# Fitting a minibinder to a Xanthomonadaceae acetyltransferase

A tryptophan sits in a short loop between two helical stretches, with a proline close by on either side. Next to it runs a helix offering small hydrophobic side chains, a glutamate and an arginine. This is the site on our target, a GNAT-family acetyltransferase from Xanthomonadaceae. Every structure and outcome here is computed, and nothing comes from a binding measurement.

The target: MNVIRQKQPSKLDSKRREPVGGLLLRAGTEADVEVLLEVERRAAELLLGHGAYDIFAMHSLSPQNLQDGIAQGILHVAELEGQAVGFALCGEIDGHAHLFEMDVMPEHGRRGIGGALLESVCTEASVRGFPAMTLTTLRDVPWNAPFYAARGFVEMYPSQWGPQLVEIVARERMLGFPMPLRVVMQRRVGDGAD

The starting binder: MFADKIEAIYRNQGLAAFREIMETGDYSLLDDPDYTPMTKAGLLYFVFREAMIRDGKLTPEDDAEMERLFDEALEREARKQ

The binder has 81 residues, so any higher residue number belongs to the target. Its helix 3 lies across the target's P158, W161 and V166, while helix 4 faces R173 and M174. Each design modifies the best one so far, the incumbent, and is compared with it.

## Where helices 3 and 4 meet the target

We begin with L43I+Y45H. The binder's L43 rests against the target's V166, and Y45 grazes M179. The change seems to hurt the predicted binding badly, and no reliable pose emerges. Isoleucine branches closer to the backbone than leucine and may fit poorly here, but the histidine could also be responsible.

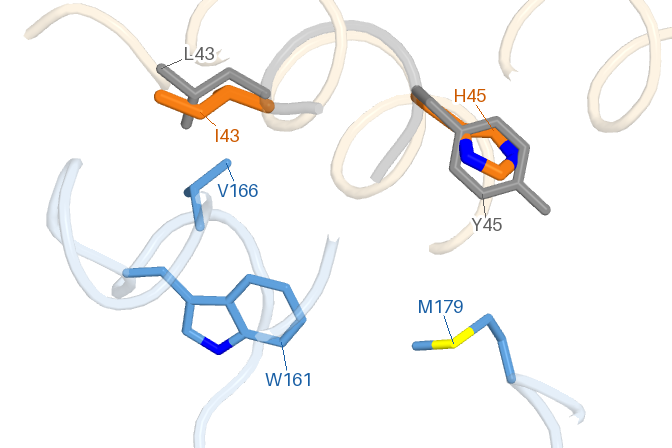
L43I+Y45H near W161, V166 and M179, with old side chains in gray, new ones in orange and target residues in blue. The close-ups each come from a single predicted structure, whose polar contacts are dashed; the text follows the consensus of the predictions, so the two can differ.

In helix 4, F70Q+L74E replaces a phenylalanine touching A170 and R173 and a leucine touching R173 and M174. With this pair, the binder is predicted to grip the target less well. E74 forms a salt bridge with R173 and still meets M174, but Q70 loses A170, and the binder's M38 comes away from R171 and M174. The new charge pair apparently cannot make up for the lost hydrophobic contact.

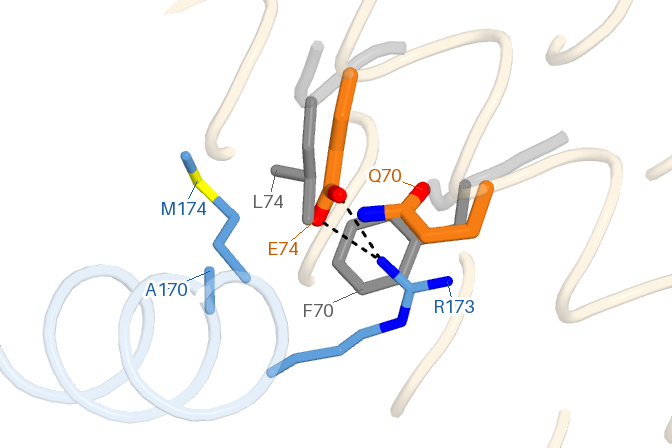
F70Q+L74E beside the target's A170, R173 and M174.

T39N alters a helix 3 threonine that sits against P163 and V166 and hydrogen-bonds to E167. Here, predicted binding suffers, and the complex cannot be modelled with confidence. Asparagine can also form hydrogen bonds, but it lacks threonine's methyl group and may be too polar beside V166.

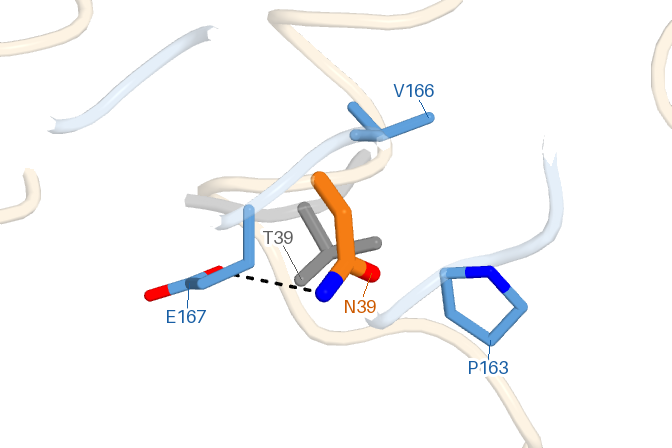
T39N with the target's P163, V166 and E167.

M38L+F70V changes a methionine lying against R171 and M174, along with the phenylalanine at A170 and R173. The change seems to help in the prediction, and this design becomes the incumbent. Both new residues only brush the target. Elsewhere, the binder's Y35 gains a hydrogen bond to the W161 backbone, L43 reaches P158, and T39 trades contact with P163 for packing against E167. Smaller hydrophobic side chains may let the binder settle differently, though neither substitution can be credited alone.

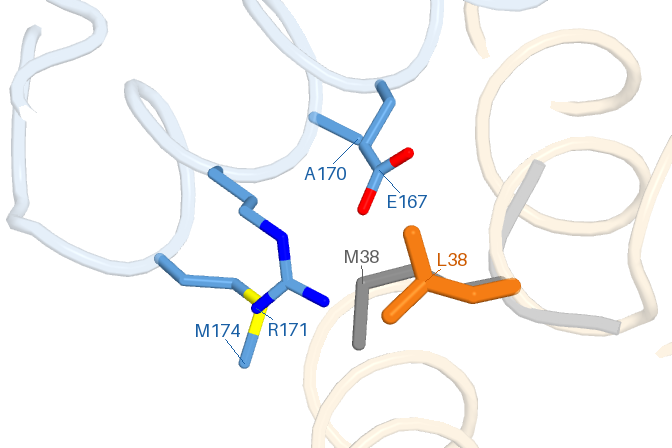
M38L among the target's E167, A170, R171 and M174.

E67I+E75D comes next. E67 lies along R173 and forms a salt bridge with it, while E75 skims M174. With these substitutions, the modelled grip is far worse, and the binder has no dependable placement. Isoleucine cannot pair with arginine, and aspartate is less favorable in a helix than glutamate, but the cause is unresolved.

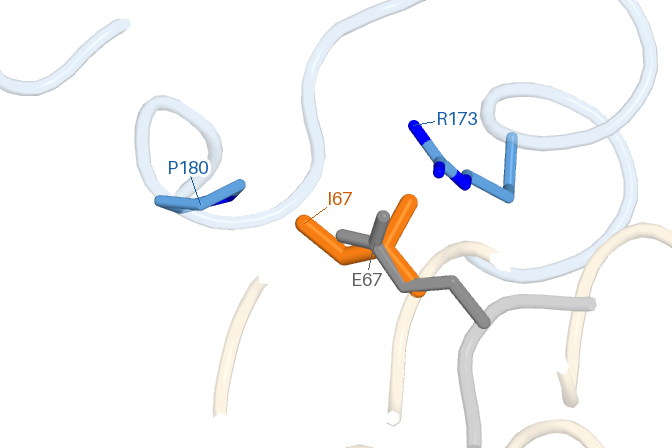
E67I near the target's R173 and P180.

L43Q changes the leucine that now spans P158 and V166. Predicted binding suffers heavily, with no trustworthy pose. Glutamine is about leucine's size, so the likely problem is a polar amide placed between nonpolar side chains.

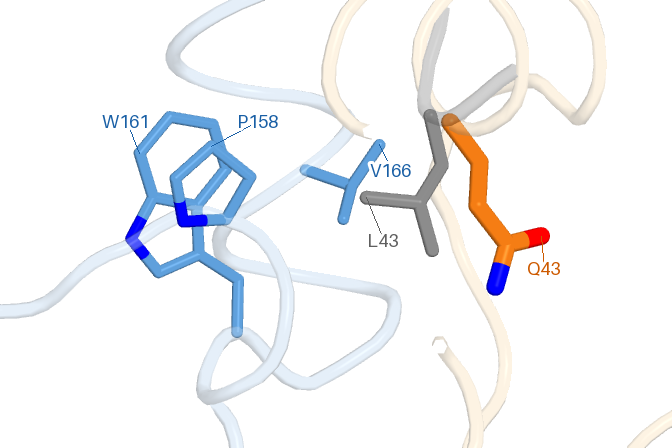
L43Q overlaid on the incumbent's pose, with P158, W161 and V166.

D71P replaces a helix 4 aspartate that forms a salt bridge with R173. The substitution seems to hurt computed binding. P71 hardly reaches the arginine, and Y35 loses its hydrogen bond to W161. Proline both removes the charge and tends to distort a helix, so either effect could contribute.

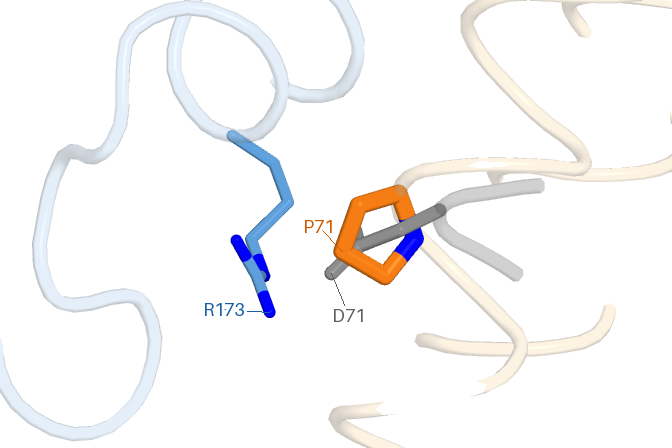
D71P beside the target's R173.

## The binder's loop and the margins of the site

D34Q+L74A changes a loop aspartate at the edge of P163 and the leucine now covering A170 and M174. This binder is expected to grip much more weakly, and its position on the target is uncertain. Shortening L74 plausibly leaves a hydrophobic patch uncovered, although D34Q may share the blame.

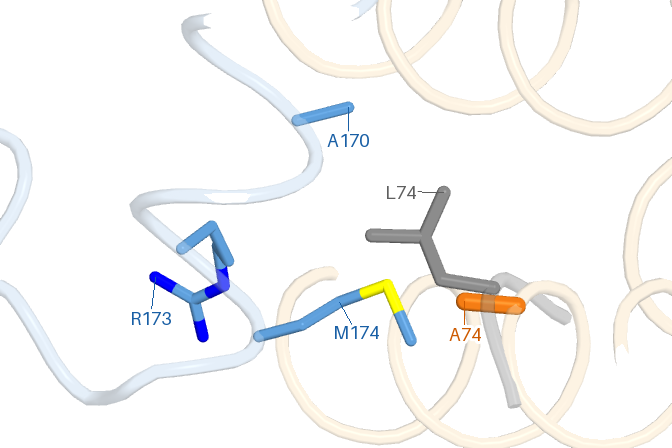
L74A overlaid on the incumbent's pose, with A170, R173 and M174.

G42S+Y45A alters two helix 3 residues that make only light contact, G42 with V166 and Y45 with R173. Modelled binding suffers greatly, and no convincing complex forms. Such faint contacts do not explain the drop. Serine might put a hydroxyl in a nonpolar space, or the tyrosine might support the binder's own fold.

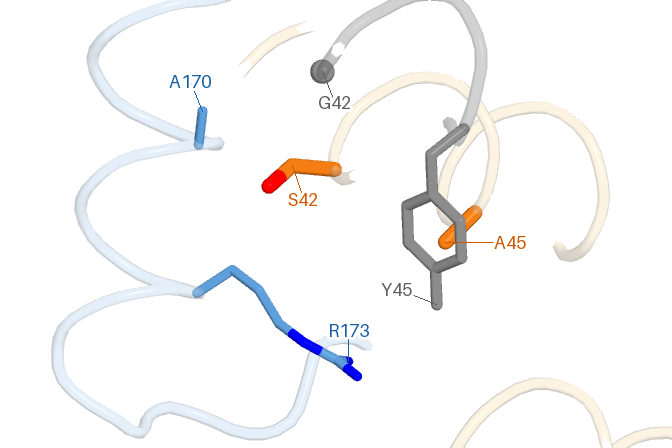
G42S+Y45A near the target's A170 and R173.

E7K reverses the charge of a helix 1 residue with no consistent target contact. The change seems to do essentially nothing to predicted binding, so the incumbent stays. K7 just reaches S159, and Y45 leans on R173. The Y35 hydrogen bond and the E67 salt bridge both disappear, suggesting that neither is indispensable.

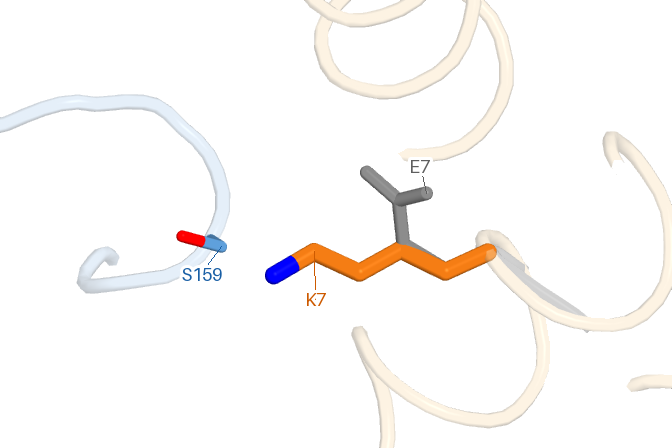
E7K near the target's S159.

D34Y+D71E revisits the aspartate skirting P163 and the one paired with R173. With both changed, the predicted grip is far worse, and no pose is credible. Glutamate preserves the charge at 71, so charge there is evidently not enough. Its extra length may matter, or tyrosine may disturb the loop.

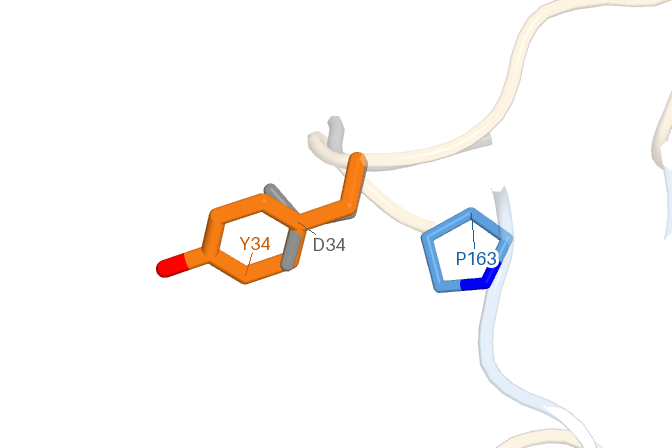
D34Y overlaid on the incumbent's pose, beside P163.

Y35K+R49E replaces the tyrosine that lies on G162 and P163 and hydrogen-bonds to the W161 backbone, plus an arginine grazing P180. Computed binding suffers severely, leaving the placement unresolved. A flexible, charged lysine is probably a poor stand-in for a flat ring against proline, though the charge reversal at 49 is not tested separately.

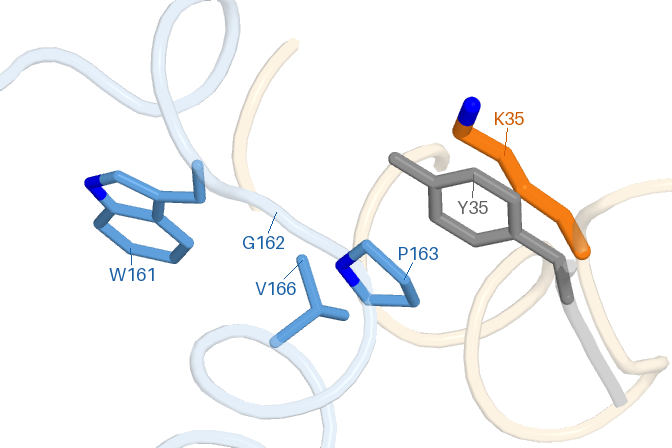
Y35K with the target's W161, G162, P163 and V166.

## Helix 3 and the surface around W161

F46E puts a charged residue in place of a phenylalanine touching P158, W161, V169, A170 and M179. The change seems to help greatly in the prediction, making this design the incumbent. E46 keeps contact with P158 and W161 but gives up the rest. The binder's Y45 and V70 now lie against R173, while E67 lets go of it. The contacts do not readily explain so large a gain. Perhaps the ring crowded the site, whereas glutamate can rest its methylenes on the target and keep its carboxylate in water.

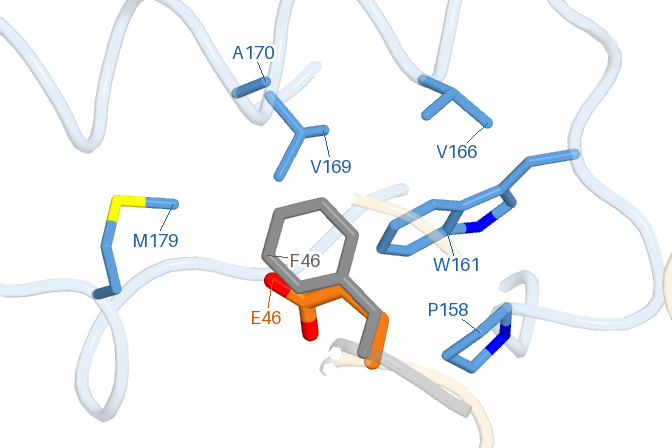
F46E among the target's P158, W161, V166, V169, A170 and M179.

L43W enlarges the leucine between P158 and V166. With tryptophan there, the binder is predicted to grip far worse. W43 meets W161, G162, P163 and V166 but leaves P158. Y45 gains a hydrogen bond to R173 and E50 one to the S159 backbone, while T39 shifts from E167 to P163. Despite the added contacts, the indole probably fits this space less well than leucine.

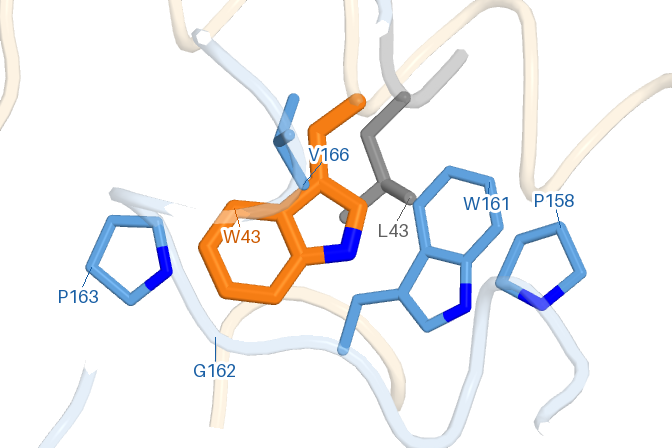
L43W with the target's P158, W161, G162, P163 and V166.

T39A+G42L shrinks the threonine on V166 and E167 and enlarges the glycine just touching V166. Predicted binding is about the same, and the incumbent stands. A39 retains V166, L42 spreads over V166, V169 and A170, and the binder's T36 hydrogen-bonds to E167. Meanwhile Y45 and V70 leave R173, and L74 leaves A170. The gains and losses may simply cancel.

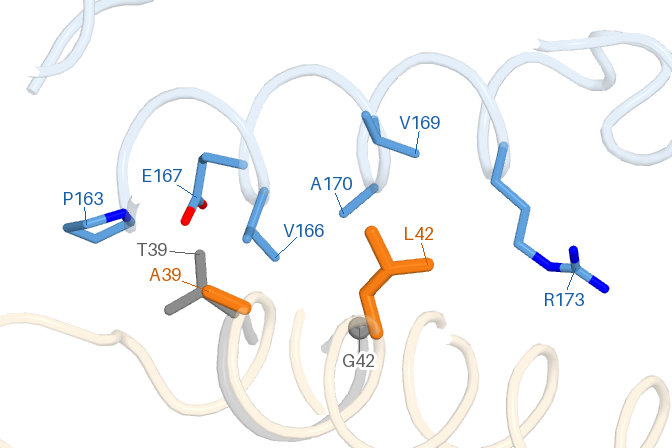
T39A+G42L with the target's P163, V166, E167, V169, A170 and R173.

M1T+E46I changes the N-terminal methionine, which brushes S159, and the glutamate against P158 and W161. The pair seems to hurt modelled binding badly, and no reliable pose is found. Position 46 is the likelier cause, given its closer contact and the earlier advantage of glutamate over another hydrophobic residue, but M1T cannot be excluded.

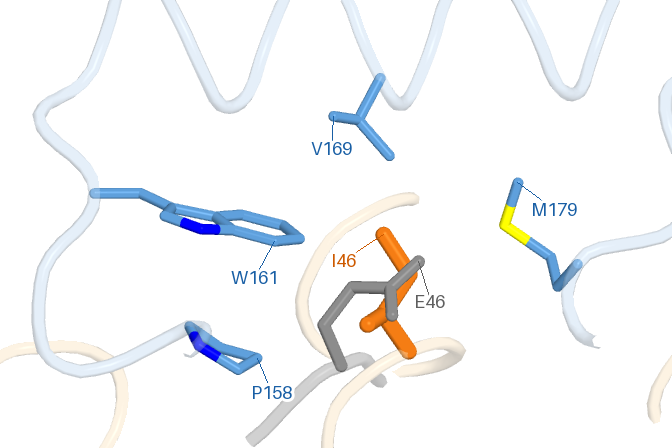
E46I near the target's P158, W161, V169 and M179.

## What this target wants

The best design carries M38L+F46E+F70V. It has a confidently modelled interface and is predicted to bind far better than the start.

Its sequence: MFADKIEAIYRNQGLAAFREIMETGDYSLLDDPDYTPLTKAGLLYEVFREAMIRDGKLTPEDDAEMERLVDEALEREARKQ

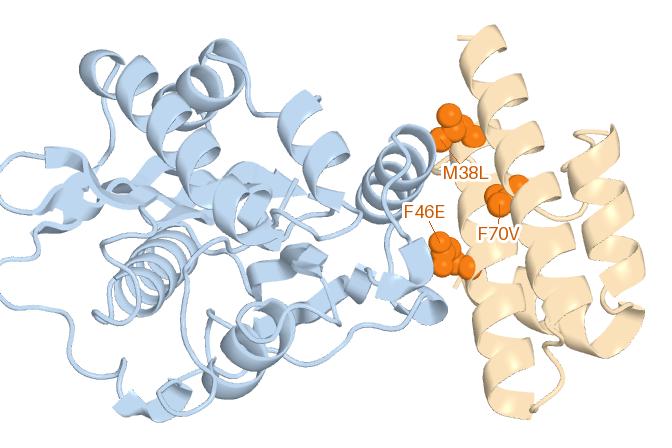
The final complex, with the target pale blue, the binder pale orange and side chains that differ from the start as orange spheres.

Around the target's P158, W161 and V166, the predictions favor a medium-sized hydrophobic residue at binder position 43, specifically leucine, and glutamate at 46. V47 and E50 also cover P158. Tyrosine at 35 suits P163 and the W161 backbone, while position 39 appears to want a small side chain against V166: threonine, or alanine when paired with L42.

Toward R173 and M174, the predictions favor aspartate at 71 for the salt bridge, tyrosine at 45 and leucine at 74, together with the smaller hydrophobic pair L38 and V70. The evidence for 35, 38, 45, 70 and 74 comes only from paired substitutions.

The predictions argue against glutamine or tryptophan at 43, asparagine at 39, proline at 71 and, less certainly, any hydrophobic replacement for E46. On this surface, a side chain that touches more of the target is not necessarily expected to bind it better.